The target is a DUF2141 domain-containing protein from Roseobacteraceae.

Target sequence: MNKLFALTLFGAVLPLGALAEGVTLTVEGLRNDRGEVLVAVFDQAEAFDRLDFDKVVDFAEIPAHMGQVVHQFRALTSGPYAIFLFHDENSDQDLNFEGTTLLEGLGASGAANSGDDPDFSAASFPSGPVRIKVHYEE

Starting binder, a nanobody (VHH) numbered sequentially along its chain: QVQLQESGGGLVQAGGSLRLSCAASGTTRSILLMGWYRQAPGKEREFVATINVLGSTNYADSVKGRFTISRDNAKNTVYLQMNSLKPEDTAVYYCAVQKGFSPSSVYWGQGTQVTVSS

Backbone model:
Amino acid sequence: MNKLFALTLFGAVLPLGALAEGVTLTVEGLRNDRGEVLVAVFDQAEAFDRLDFDKVVDFAEIPAHMGQVVHQFRALTSGPYAIFLFHDENSDQDLNFEGTTLLEGLGASGAANSGDDPDFSAASFPSGPVRIKVHYEE
Amino acid sequence: QVQLQESGGGLVQAGGSLRLSCAASGTTRSILLMGWYRQAPGKEREFVATINVLGSTNYADSVKGRFTISRDNAKNTVYLQMNSLKPEDTAVYYCAVQKGFSPSSVYWGQGTQVTVSS
């Protein structure tokens, strides 16, 4: 089931503020339509800094589309949050390497450039919109 | 910046066991990939085992079933349990870690000698 939300102006009597609550994630730079983007959301610095996936506050698998995808975490209204994600192109739910070469794209909140590795302090954002670019090793 | 401290090497008789450890310091961030490589005299460095931040492991065919890699994320430490050791396992064992998502983020230890006598 596709979990992407389409915002439509027709028939919507709900205030836009209700659709703006929570985290709205835009994932940019996807290189193809294969697989999913796996998203881990953290609200604890130690958990994010260690990438302790047993302590995520929320998680999503978003069908990938070349360019960008959008996902809303409506329950995440408190913040601050930090996000780690990767483009799971082969749908094996794993982060694949060949030797030391990463085979899949990665992203994190606060990571503007390839090779950025922000800790929670640098990665954290309040509830609301966040944009994350996926970087691939070439 | 990231510094690696290897330990646990030594001399052991064939059929014996050793446990290697490698602690990463200089970062509080989890490491995306940790692993072990080895180099015997006159040979190229070869892959032994890796474990990624999700816990997924990969092994060279020559060590499958005998070696077990594991990690302790709280300590940023990777371990290699080496059982049923053979003289062919004699090498300098290097810890390697990849902190970020590019090749320039790979850090290497100084190596620890493992010698398996027949």

All structures and binding effects here are computed rather than measured, and may be mistaken.

## Round 1

As a result of Leu54Arg and Val106Leu, predicted affinity decreases. In the starting binder, Leu54 in CDR2 lies against target Phe53, Phe86, Asp94 and Leu95, while Val106 in CDR3 touches target Thr100. The variant cannot be placed reliably. A charge may be unwelcome in the mostly hydrophobic site around position 54, but either change could be responsible.

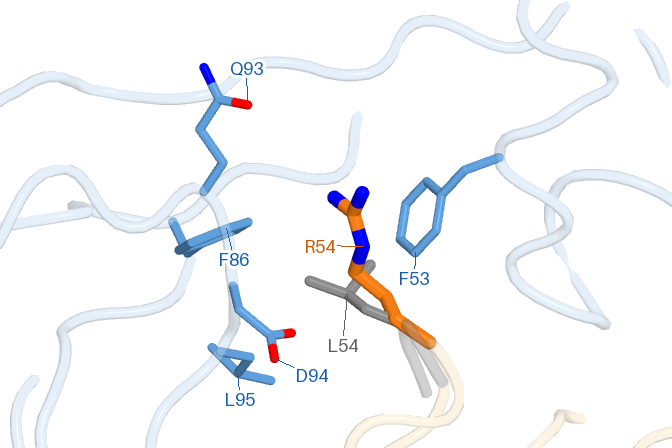
Leu54Arg beside target Phe53, Phe86, Asp94 and Leu95, with the old side chain gray, the new one orange and target residues blue. The close-ups each come from a single predicted structure, whose polar contacts are dashed; a bond that most other predictions lack is treated as absent in the text.

## Round 2

The Arg29Val and Phe101Leu variant is compared with the baseline, and its predicted binding is far worse. Binder Arg29 in CDR1 forms a salt bridge with target Asp117 and hydrogen bonds to the backbone of Phe48, Asp49 and Pro118, none of which a valine side chain can supply. Binder Phe101 in CDR3 rests on target Leu106. No dependable pose emerges, and the two effects cannot be separated.

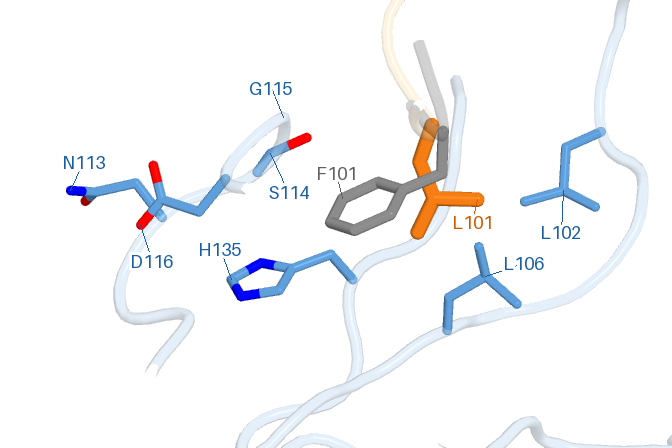
Phe101Leu, laid onto the earlier pose, near target Leu102, Leu106 and His135.

## Round 3

For Gln98Arg, the prediction is better binding. In CDR3, the glutamine only leans on target Phe97, whereas arginine hydrogen bonds to the backbone of target Thr100 and forms a salt bridge with Glu137. Its length and positive charge probably account for the gain. Arg98 enters the baseline.

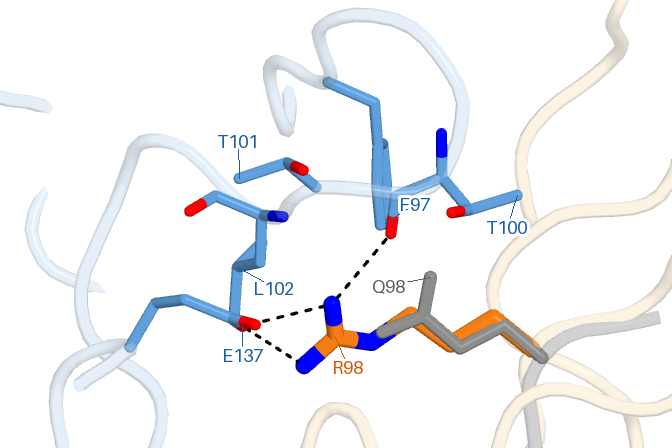
Gln98Arg with target Phe97, Thr100 and Glu137.

## Round 4

Modelled binding after Asn52Met and Ser102Leu falls far below the baseline. Binder Asn52 in CDR2 hydrogen bonds to target Asp94 and the backbone of Leu95; methionine offers only nonpolar contact with Leu95 and Phe97. In CDR3, Leu102 meets target Gly115, which serine only grazes. The lost hydrogen bonds are a plausible cause, though neither change is tested alone.

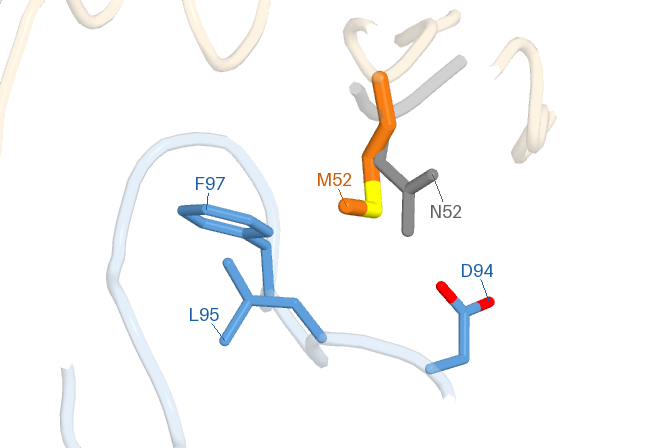
Asn52Met with target Asp94, Leu95 and Phe97.

## Round 5

Under Leu54Phe, the binder's predicted affinity moves upward. Phenylalanine keeps the same target partners as leucine: Phe53, Phe86, Asp94 and Leu95. The larger ring probably fills this partly aromatic site more fully. Binder Tyr37 also gains a hydrogen bond to the backbone of target Thr100. Phe54 is carried forward.

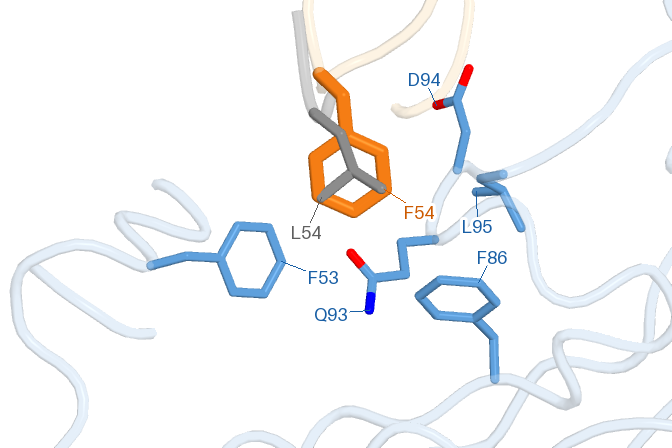
Leu54Phe among target Phe53, Phe86, Asp94 and Leu95.

## Round 6

With Ser102Ala, predicted affinity holds about level. The serine has no lasting target contact, and alanine adds a backbone-to-backbone hydrogen bond with target Ser114 to no evident benefit. The hydroxyl appears dispensable, and the baseline keeps Ser102.

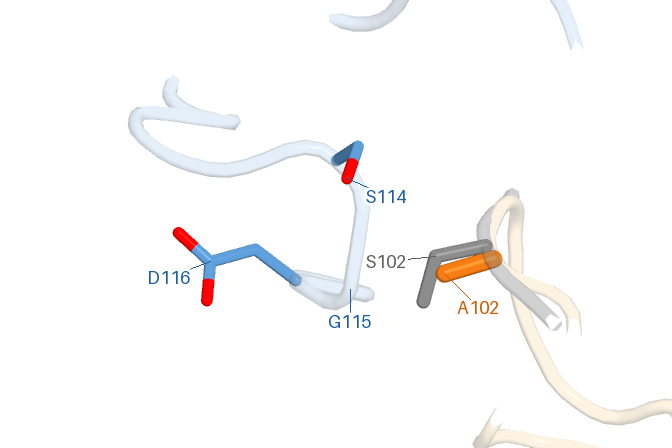
Ser102Ala beside target Ser114, Gly115 and Asp116.

## Round 7

Set against the baseline, the Phe54Val and Ser56Asp variant is predicted to bind far worse. Its pose is uncertain, so the explanation rests on the old contacts. Valine may be too small to reach target Phe53 and Phe86. Aspartate replaces a CDR2 hydroxyl that hydrogen bonds to target Asp94, and could repel that acid.

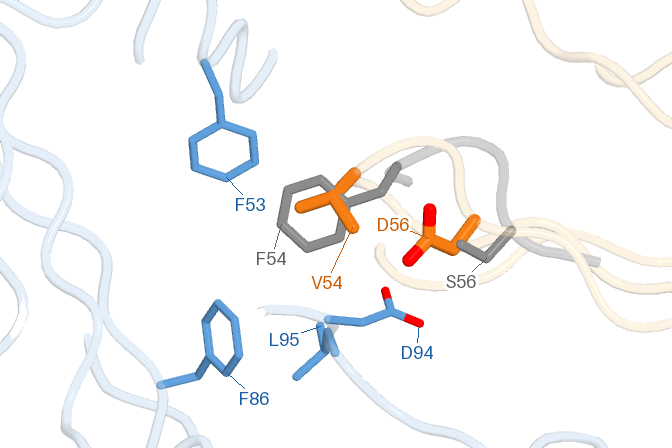
Phe54Val and Ser56Asp with target Phe53, Phe86, Asp94 and Leu95.

## Round 8

The forecast for Lys99Glu and Ser102Asn, both in CDR3, is better binding. Glu99 trades lysine's salt bridge with target Asp117 for a close approach of like charges, which is normally unfavorable. Asn102 settles against target Gly115. Binder Phe101 gains contact with target Phe84 and Asp117, while binder Arg29 and Leu32 lose target Phe48 and Phe84, respectively. This rearrangement might offset the repulsion. Both changes join the baseline.

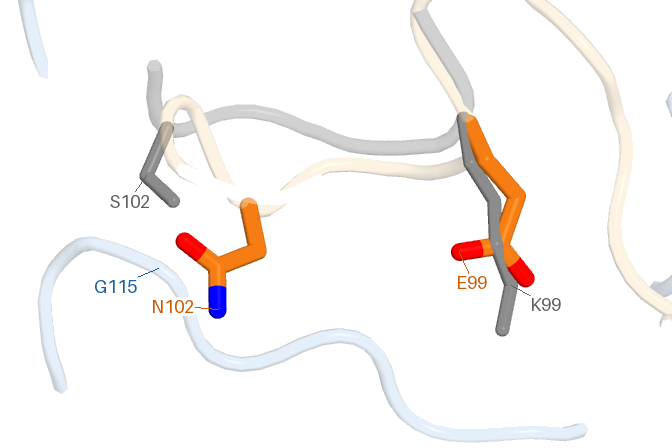
Ser102Asn and Lys99Glu near target Gly115, with the old binder laid onto the new pose.

## Round 9

After the reversion Glu99Lys, computed binding moves sharply downward. The salt bridge with target Asp117 returns, and binder Phe101 loses its contact with that residue. The contacts do not readily explain so large a drop. The single change does show that, with binder Asn102 present, the predictions prefer glutamate to lysine here.

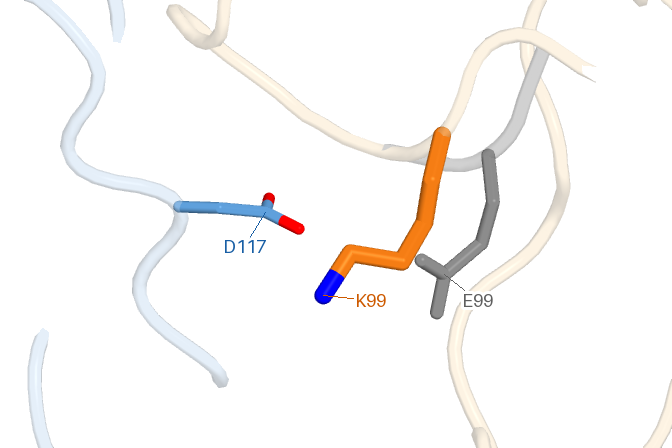
Glu99Lys beside target Asp117.

## Round 10

Under Ser104Pro, predicted affinity declines. The CDR3 serine has no persistent partner, while proline touches target Glu137. However, binder Ser30 loses its backbone hydrogen bond with target Asp49 and its contact with Arg50, and binder Phe101 leaves target Phe84. Proline's rigid backbone may shift the loop and the binder's seating.

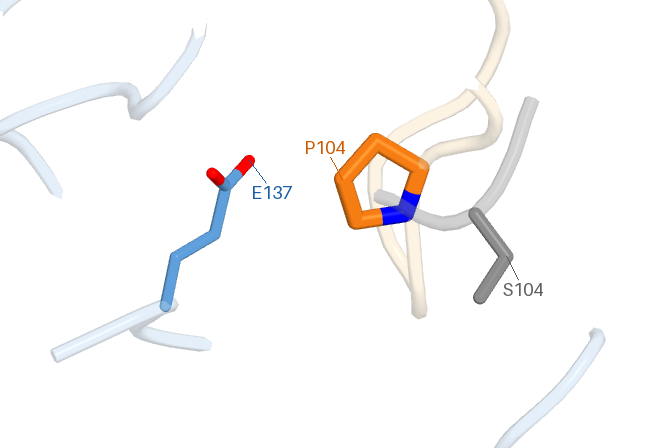
Ser104Pro beside target Glu137.

## Round 11

As a result of Ser56Thr and Glu99Lys, predicted affinity drops steeply. Thr56 preserves the hydrogen bond to target Asp94 and packs against it too. Lys99 again pairs with target Asp117, while binder Arg29 loses its baseline salt bridge to target Asp49. Glu99Lys alone gives a similarly large predicted loss, so this round says little about threonine.

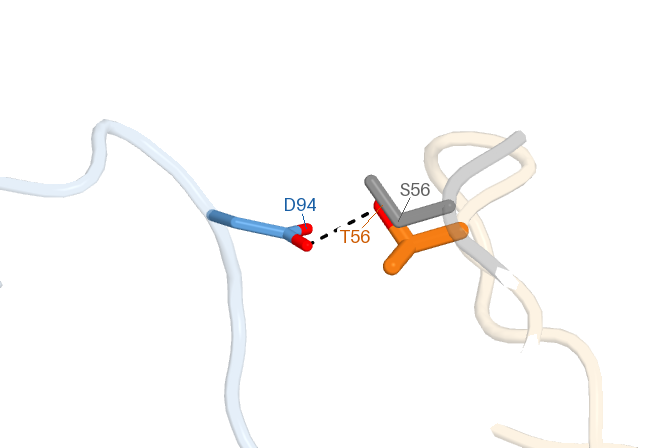
Ser56Thr beside target Asp94.

## Round 12

The Leu32Thr and Gly100Asn variant is predicted to bind far worse than the baseline. In CDR1, both leucine and threonine only brush target Leu51 and Phe97. In CDR3, Asn100 hydrogen bonds to target Asp117, which glycine hardly reaches, but binder Arg29 loses its salt bridge to target Asp49. Glycine's flexibility or leucine's support of its own loop may matter more than the added bond.

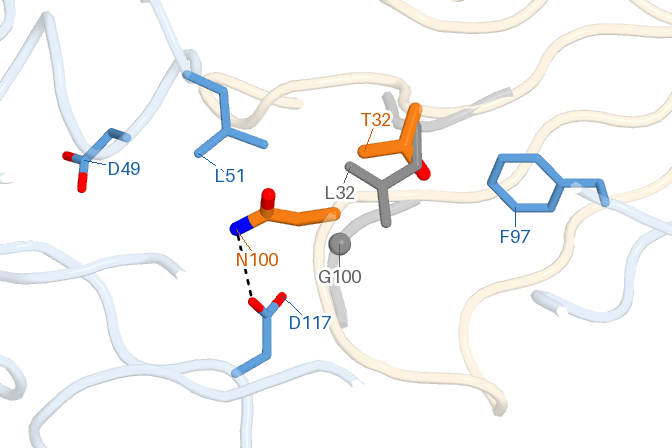
Gly100Asn and Leu32Thr with target Asp49, Leu51, Phe97 and Asp117.

## Round 13

For Ser30Gly and Pro103Leu, the prediction is essentially unchanged binding. In CDR1, Gly30 keeps the backbone hydrogen bond with target Asp49 but gives up contact with Arg50 and Leu51. In CDR3, Leu103 exchanges proline's contact with target Glu137 for Leu106, Ser114 and His135, including a backbone hydrogen bond with Ser114. Gains and losses may cancel, and neither change is kept.

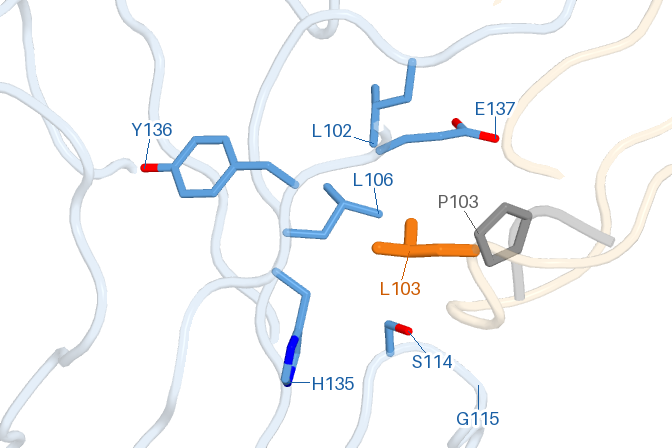
Pro103Leu near target Leu106, Ser114, His135 and Glu137.

## Round 14

Modelled binding after Leu32Ile and Gly100Lys slips below the baseline. Ile32 makes firmer contact with target Phe97. Lys100 touches target Leu51, forms a salt bridge with Asp117 and hydrogen bonds to the backbone of Pro118. Binder Arg29 meanwhile loses its bonds to target Asp49 and Pro118. Lysine may be competing with that arginine, although isoleucine could also contribute.

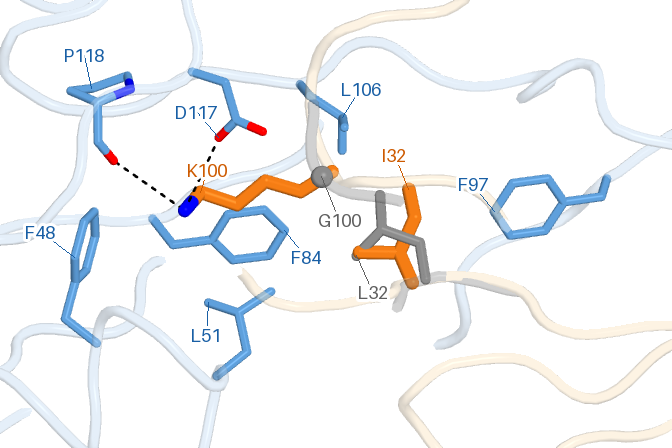
Gly100Lys and Leu32Ile with target Leu51, Phe97, Asp117 and Pro118.

## Round 15

Under Arg29Asn, the binder's predicted affinity moves downward. The baseline arginine forms salt bridges with target Asp49 and Asp117 and hydrogen bonds to the backbone of Pro118. Asparagine reaches only Asp117, with a hydrogen bond and some packing. It is probably too short, and lacks the charge, to join the two acidic sites.

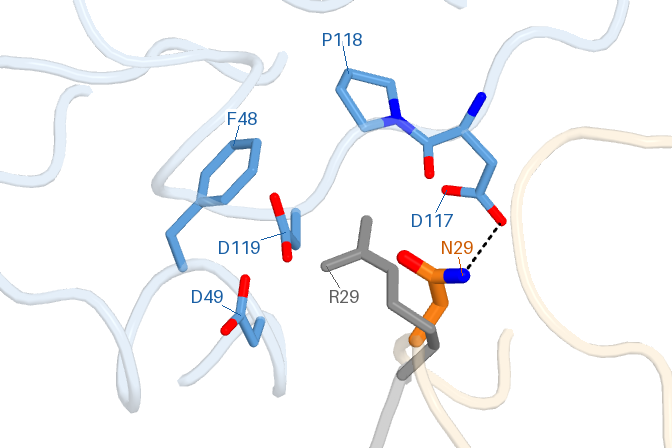
Arg29Asn with target Asp49, Asp117 and Pro118.

## Round 16

As a result of Arg98Leu, predicted affinity decreases. Leucine loses both the salt bridge with target Glu137 and the hydrogen bond to the Thr100 backbone, and only skims Phe97. Since arginine also outperforms glutamine, the position appears to favor a long, positive side chain.

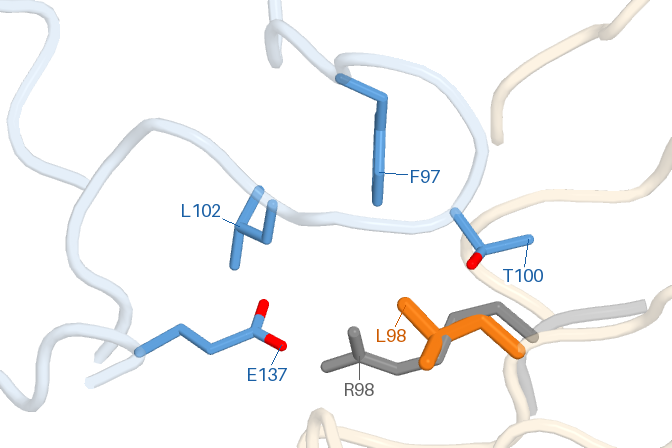
Arg98Leu with target Phe97, Thr100 and Glu137.

## Round 17

Compared with the baseline, the Leu33Phe variant has worse predicted binding. In CDR1, leucine rests on the target strand residue Phe97; phenylalanine retains that contact and adds Thr100. The contacts do not explain the decline, though the ring may fit the space less comfortably.

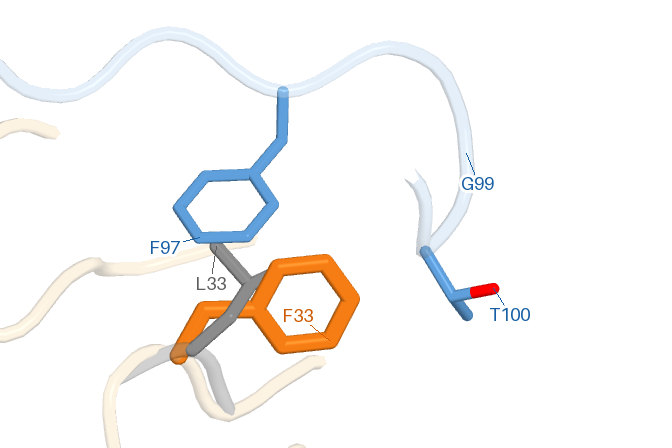
Leu33Phe beside target Phe97, Gly99 and Thr100.

## Round 18

The forecast for Leu33Tyr and Val106Thr is far worse binding. Tyr33 extends beyond target Phe97 to Gly99 and Thr100, while binder Thr106 retains valine's contact with target Thr100. The result is consistent with a poor fit for aromatic rings at position 33, but the added polarity at either binder position may share responsibility.

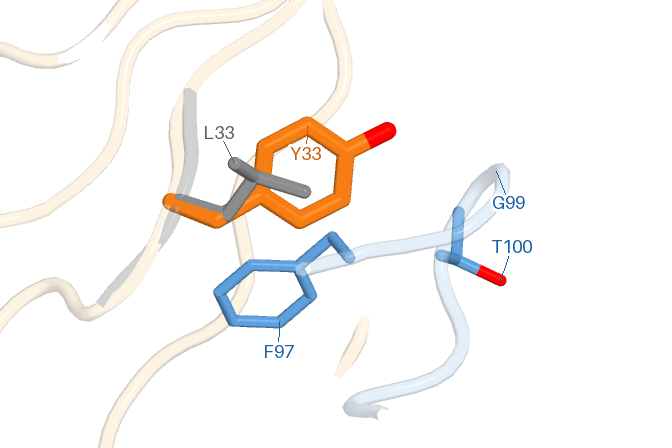
Leu33Tyr beside target Phe97, Gly99 and Thr100.

## The best design and what the target favors

The best design is the round 8 variant, carrying Leu54Phe, Gln98Arg, Lys99Glu and Ser102Asn. It has a confidently modelled interface and is predicted to bind far better than the starting nanobody.

Final sequence: QVQLQESGGGLVQAGGSLRLSCAASGTTRSILLMGWYRQAPGKEREFVATINVFGSTNYADSVKGRFTISRDNAKNTVYLQMNSLKPEDTAVYYCAVREGFNPSSVYWGQGTQVTVSS

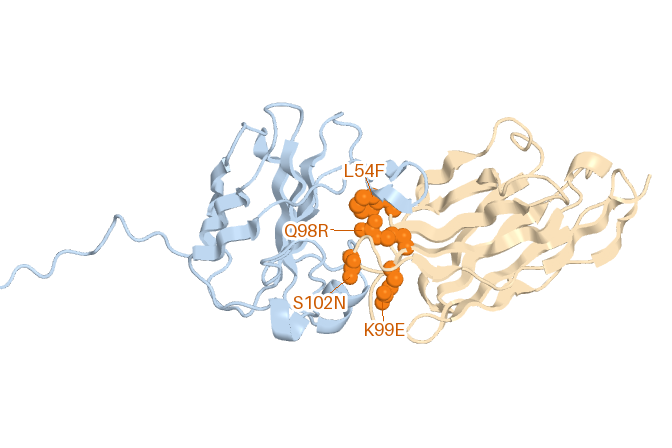
The whole final complex, with the target pale blue, the binder pale orange and side chains that differ from the start as orange spheres.

The predictions favor long, positive side chains at two binder positions: Arg29 between target Asp49 and Asp117, and Arg98 reaching target Glu137 and the Thr100 backbone. They favor an aromatic ring at binder position 54, against target Phe53, Phe86 and Leu95, but leucine at position 33, against target Phe97. With Asn102 present, they prefer Glu99 to lysine despite the nearby target Asp117; Asn102 has no demonstrated benefit of its own.

Evidence from paired changes is less direct. It supports keeping the binder's small hydrogen bond donors Asn52 and Ser56 facing target Asp94, Phe101 against target Phe84, Leu106 and Ala108, and binder Leu32 and Gly100 unchanged.

The predictions disfavor short or uncharged replacements for the two arginines, aromatic bulk at binder position 33, proline at 104 and lysine at 99. Added contacts or salt bridges around target Asp117 are no assurance of a predicted gain, particularly when binder Arg29 loses its existing partners.